# Fitting a helical minibinder to a Marinimicrobium DNA transformation protein

How can a small helical protein grip a surface where oily and charged groups lie side by side? The site on this target, a DNA transformation protein from Marinimicrobium, mixes both across its strands and loops. A binder has to cover the nonpolar groups without stripping water from charges that then find no partner.

The target's sequence is: MSVSQPALSRALHHLSQVAPVSYRRIFAGIGLYHQQHLFAIMADDRLYFRVDDASRQPYLDRAMPALQPRGAGSSVSHFYQLPDVVLEDSSELLFWMRAAVEASQAPLPEPAYVTAPTQSPVRRFSAG

The 63-residue binder starts as: HNPNLTEEEQEQLEEEMRIKEMFFLALLEFIAENPMSPEARERVIEAFEAEYERVIAARRAAQ

The two are predicted to dock like this:
């Protein structure tokens, strides 16, 4: 499951054309990040993008291989191999990468005052 | 593919790589199924790395 330098360099070449990407080695593979979000990984010289329920179908439609999750008998996969034709087409790559970054993001908490009344009853007390 | 290793040593290195791959896949599954902050993700990676090291050390000691 190692990743060769030529495979890594090729992936970074294409990805960096559409967005800033950093990477780190994680066990036998490579994790790929955009603004702290782990949106992709590399293993066995293949590039896999993170998916969620909204973004998985385009990979399934193309019969792209899933990364092999451990212990997940009936669960769906969260990483699918990116089609090579997408990697090599920067306009398509941008759309697919955006979906992967969205799939990797945790929901942000809403500010309390966004949903609360704009005025405060701070003068409910009698001023003696 | 180191020609200076015995067949036994080569099999041992291959098994250790399989274990490393298992940890990688388990880590990715855990991260994908459990929303967490970047700080929490780093602690999870560290914990998986520590457990991997313990497993490898135990295997080497049993040889």
């Amino acid at each position: 499951m190692s990743v060769s330098q030529p495979a890594l360099s090729r992936a970074l070449h294409h990805l960096s054309q559409v967005a800033p990407v950093s990477y780190r080695r994680i066990f036998a593979g490579i994790g790929l990040y955009h603004q702290q979000h782990l949106f992709a990984i590399m293993a066995d010289d293949r590039l896999y993008f993170r998916v969620d329920d909204a973004s998985r179908q385009p990979y399934l439609d193309r019969a792209m291989p899933a990364l092999q999750p451990r212990g997940a008998g009936s669960s769906v996969s969260h990483f699918y191999q990116l089609p090579d034709v997408v990697l090599e087409d920067s306009s398509e790559l941008l759309f697919w990468m955006r979906a992967a970054v969205e799939a990797s993001q945790a929901p942000l908490p809403e500010p309390a005052y966004v949903t609360a009344p704009t005025q405060s009853p701070v003068r409910r007390f009698s001023a003696g | 593919h180191n020609p200076n290793l015995t067949e036994e040593e080569q099999e041992q290195l291959e098994e250790e790589m399989r274990i490393k791959e298992m940890f990688f896949l388990a880590l990715l599954e855990f991260i994908a199924e459990n929303p967490m902050s970047p700080e929490a993700r780093e602690r999870v990676i560290e914990a998986f790395e520590a457990e991997y090291e313990r497993v490898i050390a135990a295997r080497r000691a049993a040889q």

All structures and outcomes here are predictions, with no measured affinity behind them. Each candidate makes substitutions in the working design, meaning the best binder so far, and is compared with it.

## M17L and F23L

In the binder's first helix, Met17 has no steady partner, while Phe23 rests against target Phe27. Can leucine serve at both positions?

This candidate scores below the starting design and is set aside. Leu23 still reaches target Phe27 and Leu17 stays free, but binder Phe24 loses target Gly29. Binder Glu49 gains a hydrogen bond to the target backbone, perhaps too little to offset the lost ring-to-ring contact.

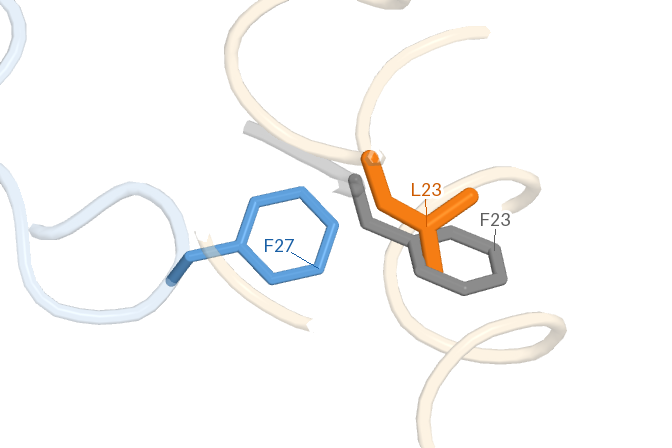
F23L beside target Phe27, with the old side chain gray, the new one orange and the target blue. The close-ups each come from a single predicted structure, whose polar contacts are dashed; the text follows the consensus of the predictions, so the two can differ.

## E33D

Binder Glu33, at the end of the first helix, lies against target His78. Does shortening this acid matter?

The substitution is predicted to be neutral, so Glu33 stays. Asp33 hydrogen-bonds to the same histidine, apparently trading one contact for another of similar worth.

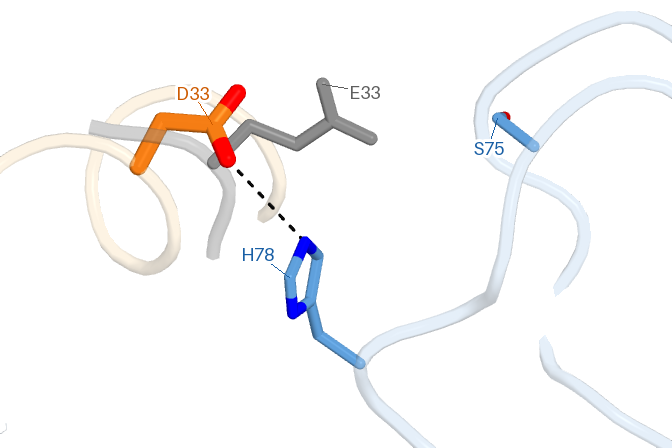
E33D with target Ser75 and His78.

## K20V and F24W

On the binder's first helix, Lys20 lies along target Phe27 and Ala28, and Phe24 nestles among target Met1, Ile26, Phe27, Gly29 and Ile41. What if the first shrinks and the second grows?

The pair is predicted to be strongly deleterious and is dropped. The binder shifts, with Val20 only grazing its partners and Trp24 meeting target Ile26, Phe27, Ile30 and Ile41. The indole may be too bulky, the valine too short, or both.

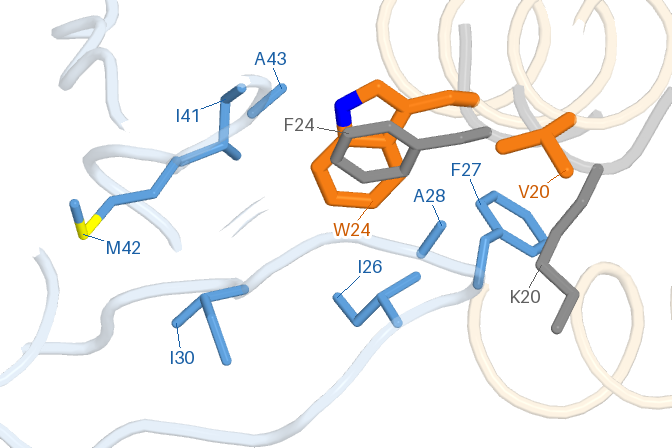
F24W and K20V near target Ile26, Phe27, Ala28, Ile30 and Ile41.

## F23L and A32Y

Binder Phe23 touches target Phe27, and binder Ala32, late in the first helix, touches target His78. What comes of removing a ring at 23 and adding one at 32?

The candidate scores far below the working design, which stands. No reliable placement on the target emerges, so there are no contacts to interpret. Crowding by tyrosine is one possibility.

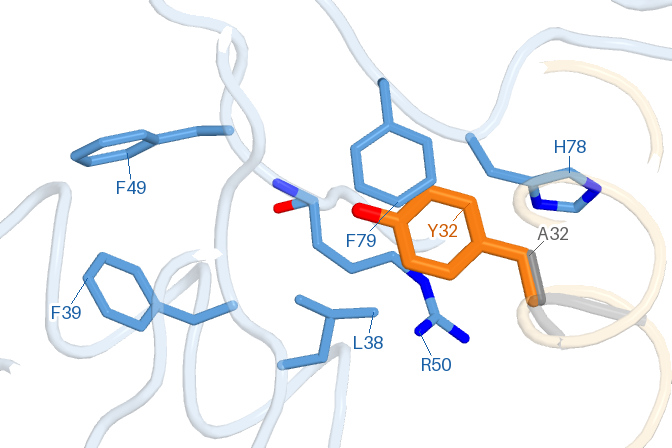
A32Y laid onto the earlier design's pose, near target Arg50, His78 and Phe79.

## E21W and R41E

Binder Glu21 touches target Met1 and hydrogen-bonds to its backbone, but sits near the like charge of target Asp44. On the second helix, binder Arg41 hydrogen-bonds to the backbone of target Gln36. How do an indole and a reversed charge fare?

Together they are predicted to boost binding, and both enter the working design. Trp21 settles against target Ala28, Ala43 and Asp44, while Glu41 only brushes target Tyr33, Gln36 and Leu38. The backbone of binder Ile31 now hydrogen-bonds to target Arg50, and binder Pro35 meets target Ala106. Relief of charge repulsion plausibly contributes, though neither substitution is tested alone.

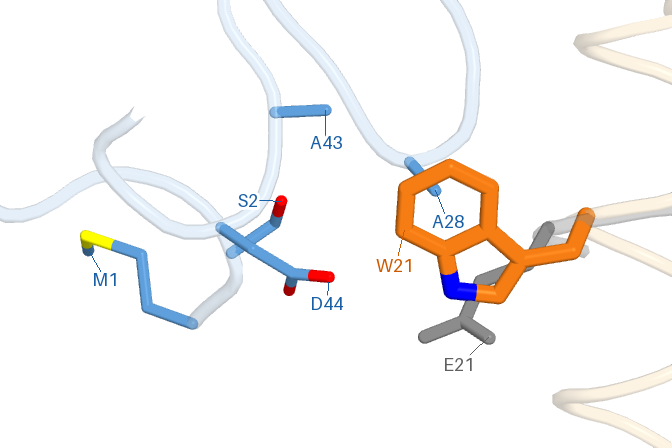
E21W among target Met1, Ala28, Ala43 and Asp44.

## F24T and E41V

Binder Phe24 contacts target Ile26, Phe27, Gly29 and Ile41, whereas binder Glu41 makes only glancing contact. Will small, branched side chains do?

They are predicted to diminish binding sharply, and neither is kept. The binder moves: Thr24 hydrogen-bonds to the backbone of target Ala28, Val41 has no steady partner, and binder Leu25 leaves target Leu67 and Gln68. The new bond probably cannot repay the lost nonpolar contact.

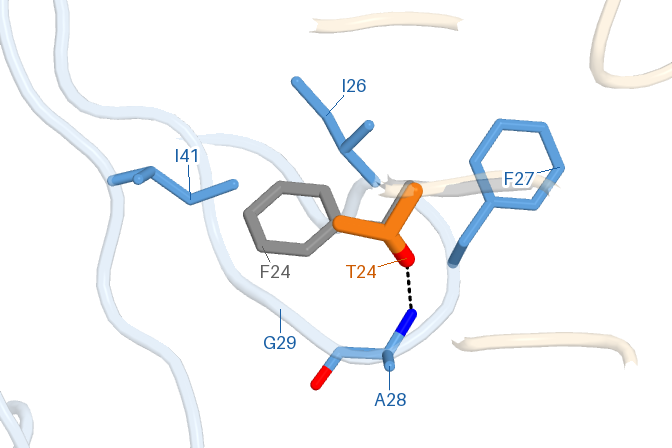
F24T near target Ile26, Phe27, Ala28 and Ile41, with the old binder laid onto the new pose.

## A32E and E49M

Binder Ala32 sits against target His78, and binder Glu49, on the second helix, against target Phe27. What follows if 32 gains a charge and 49 loses one?

The combination is predicted to be very harmful and is discarded. Glu32 touches target His78 and Phe79 and hydrogen-bonds to the histidine's backbone, while Met49 keeps target Phe27. However, binder Ile31, Glu33 and Pro35 lose their partners, suggesting that a longer side chain at 32 displaces its neighbors.

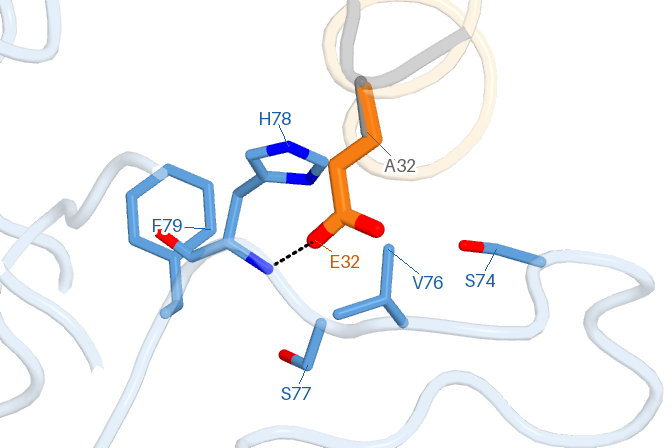
A32E near target His78 and Phe79, with the old binder laid onto the new pose.

## I31D and F48W

Binder Ile31 hydrogen-bonds to target Arg50 through its backbone, and binder Phe48, on the second helix, leans on target Phe27. Would an acid and a larger ring suit these partners?

This candidate scores below the working design and is not retained. Asp31 does form a salt bridge with target Arg50, and Trp48 touches target Phe27 and Pro117, so the contacts do not explain the result. Aspartate's poor helix-forming tendency may play a part.

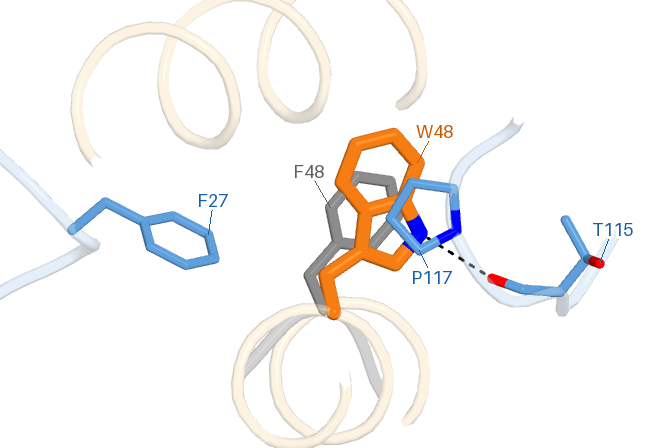
F48W near target Phe27 and Pro117, with the old binder laid onto the new pose.

## F23I

Binder Phe23 meets the ring of target Phe27. Is isoleucine, also hydrophobic, an adequate replacement?

The substitution is predicted to be deleterious, so Phe23 remains. Ile23 keeps the same partner, and binder Ile45 gains contact with target Ile26. A flat ring probably fits here more closely than a branched chain.

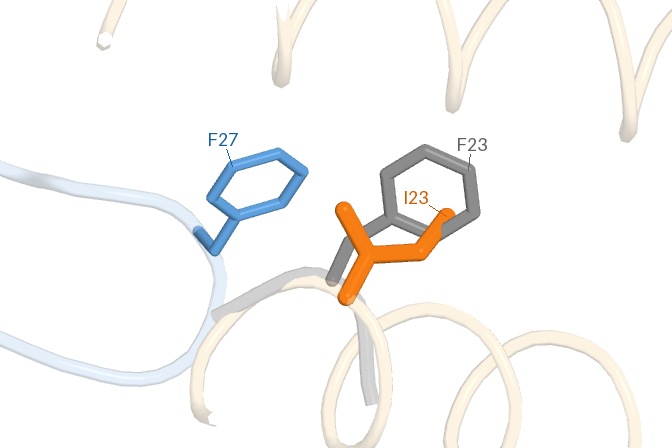
F23I next to target Phe27.

## W21R

Binder Trp21 covers target Ala28, Ala43 and Asp44. What does a positive charge do beside that acid?

The exchange is predicted to be harmless but brings no gain, and Trp21 stays. Arg21 gives up the indole's contacts for a salt bridge with target Asp44. Broad coverage and charge pairing seem to be comparable solutions here.

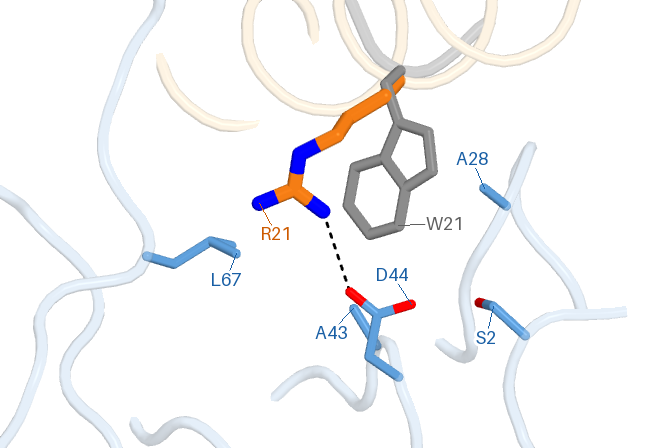
W21R with target Ala28, Ala43 and Asp44.

## E33Q and I45W

Binder Glu33 touches target His78, while binder Ile45, on the second helix, skims target Arg24, Ile26 and Tyr33. What happens with an amide at 33 and an indole at 45?

The result scores far below the working design and is dropped. Trp45 now presses against those same residues, but the binder shifts, Gln33 has no steady contact and binder Pro35 leaves target Ala106. The large ring may act as a wedge.

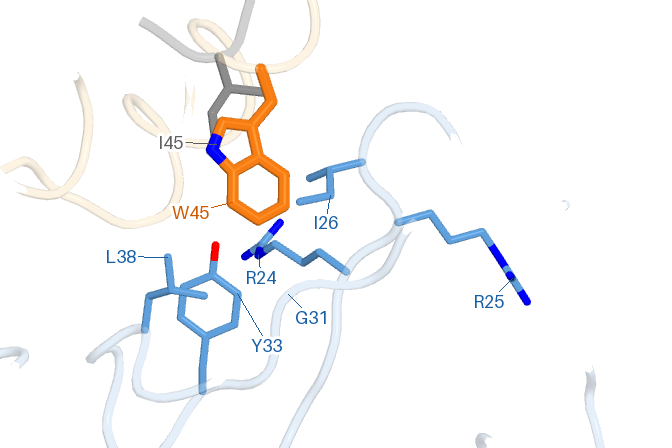
I45W near target Arg24, Ile26 and Tyr33.

## F23G and F24V

Binder Phe23 and Phe24 both touch target Phe27, and the latter also reaches target Ile26, Gly29 and Ile41. Can both rings go?

Removing them is predicted to be severely deleterious, and the working design stands. The binder cannot be placed with confidence. Lost hydrophobic surface is a likely cause, and glycine in mid-helix may also loosen the fold.

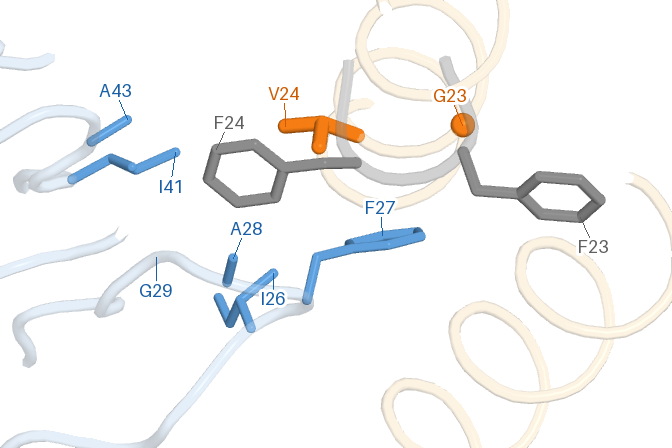
F24V and F23G with target Ile26, Phe27, Gly29 and Ile41.

## L25H and L28Y

Along the binder's first helix, Leu25 touches target Leu67 and Gln68, and Leu28 touches target Ile41 and Phe79. How do polar rings compare?

They are predicted to diminish binding, so both leucines stay. Tyr28 keeps its partners and adds target Leu38, but His25 has no steady contact and binder Phe24 loses target Ile26. This largely nonpolar stretch may simply suit leucine better.

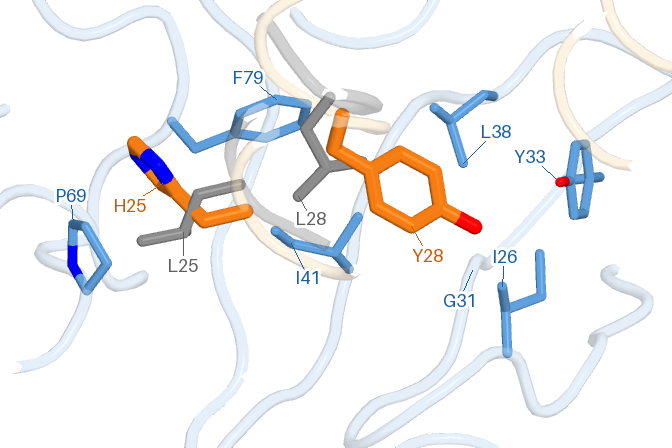
L28Y and L25H near target Leu38, Ile41, Pro69 and Phe79.

## F24L

Binder Phe24 still sits among target Ile26, Phe27, Gly29 and Ile41. What does leucine do in its place?

It is predicted to be beneficial and joins the working design. Leu24 touches target Phe27 and Ala28. Elsewhere, binder Glu41 gains a salt bridge with target Arg50, while binder Glu33 leaves target His78. A somewhat smaller, helix-friendly hydrophobic residue may let the binder seat itself better.

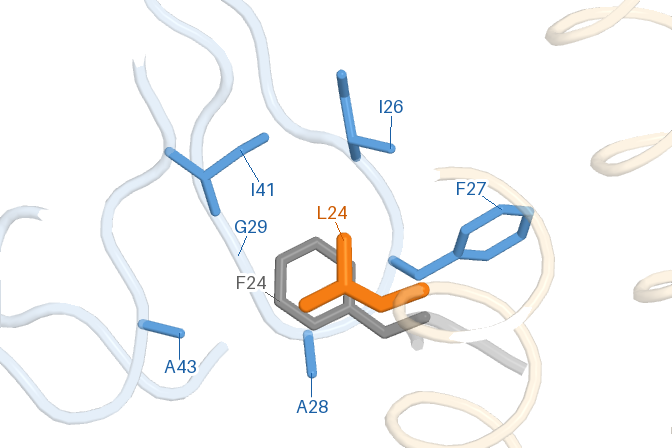
F24L among target Ile26, Phe27, Ala28 and Ile41.

## K20M and M36I

Binder Lys20 lies along target Phe27 and Ala28, and Met36, in the loop between the binder's helices, has no steady partner. What if the charge goes and the loop residue branches?

The candidate scores far below the working design and is set aside. Met20 keeps only target Phe27, and Ile36 grazes target Ala106. Binder Trp21 loses target Asp44, and binder Leu24 loses target Ala28. Lysine may help position its neighbors, but an altered loop could equally be responsible.

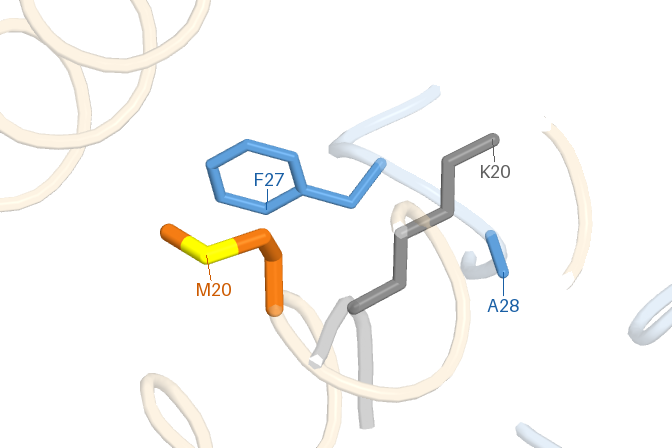
K20M beside target Phe27 and Ala28.

## W21V and P38T

Binder Trp21 spans target Ala28, Ala43 and Asp44, while binder Pro38, early in the second helix, meets target Gln36 and His37. Can valine and threonine take over?

The pair is predicted to be highly harmful and is not kept. The binder slides, leaving Val21 faintly touching target Ala28 and Thr38 hardly reaching the proline's partners. Valine probably lacks the reach of tryptophan or arginine, although losing proline may matter too.

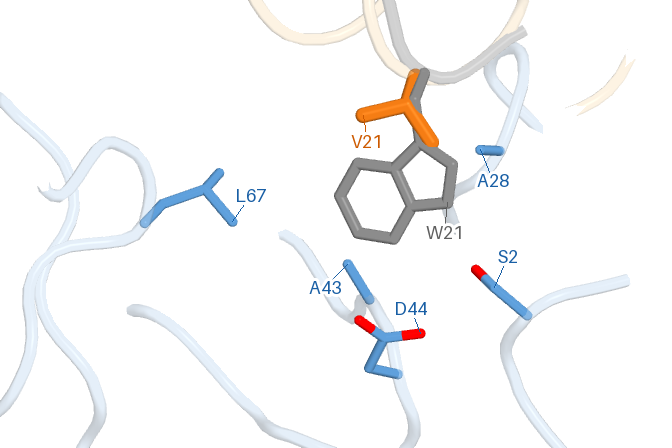
W21V near target Ala28, Ala43 and Asp44.

## F23I beside Leu24

Binder Phe23 still contacts target Phe27, but its neighbor is now leucine. Does isoleucine fare differently in this setting?

Again it scores below the working design, and Phe23 is retained. Ile23 holds on to target Phe27, so the repeated result supports the inference that the shape of this contact matters.

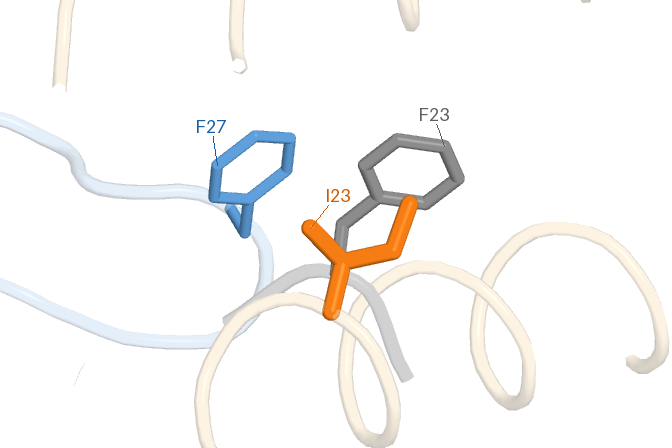
F23I against target Phe27.

## A32G and Y52H

Binder Ala32 touches target His78, and binder Tyr52, on the second helix, touches target Phe27. What is the effect of making both smaller?

The substitutions are predicted to be helpful, and both are adopted. The Gly32 backbone hydrogen-bonds to target His78, as does binder Glu33, while His52 keeps target Phe27. Binder Leu28 gains target Leu67, and binder Ile31 settles against target Arg50. Losing the methyl group may allow a closer approach, though the histidine's share cannot be separated.

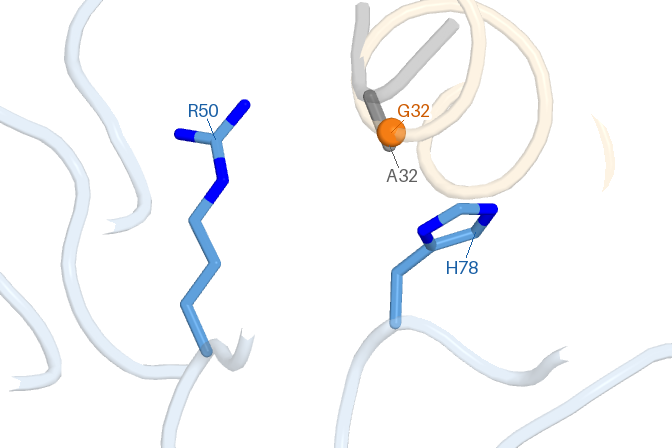
A32G with target Arg50 and His78.

## The design with E21W, F24L, A32G, R41E and Y52H

The best design overall scores far above the start, and its interface is predicted with confidence.

Its sequence is: HNPNLTEEEQEQLEEEMRIKWMFLLALLEFIGENPMSPEAEERVIEAFEAEHERVIAARRAAQ

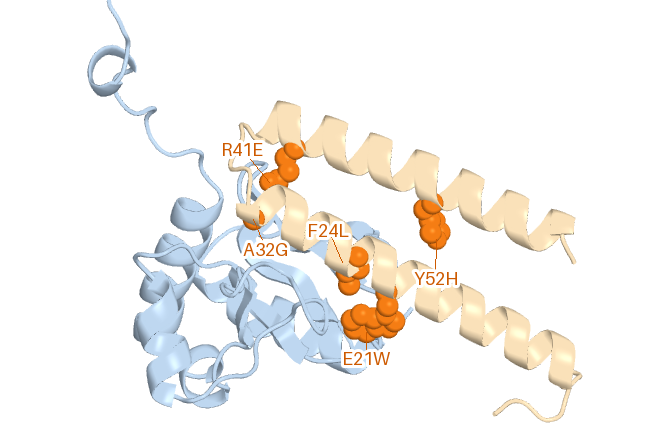
The whole final complex, with the target pale blue, the binder pale orange and side chains that differ from the start as orange spheres.

## What this target wants from a binder

The predictions favor a binder that surrounds target Phe27 from both helices, here with binder Lys20, Phe23, Leu24, Leu27, Phe48, Glu49 and His52. Single substitutions give the clearest preferences: an aromatic ring over isoleucine at 23, and leucine over phenylalanine at 24. Binder leucines at 25 and 28 extend the nonpolar contact toward target Ile41, Leu67 and Phe79.

Around that core, the modelled interface favors a long side chain at binder position 21, either tryptophan or arginine, beside target Asp44. Binder Glu41 pairs with target Arg50, and binder Glu42 and Glu49 with target Arg24. Near target His78, a very small residue appears to suit position 32, and either acid serves at 33 in the setting tested.

The predictions discourage bulk at binder positions 32 and 45, tryptophan or small branched residues at 24, valine at 21, polar rings at 25 and 28, and replacing Lys20. These cautions are less certain because they come from paired substitutions. An added contact is also an unreliable guide, since several candidates gain one while losing others, and score lower overall.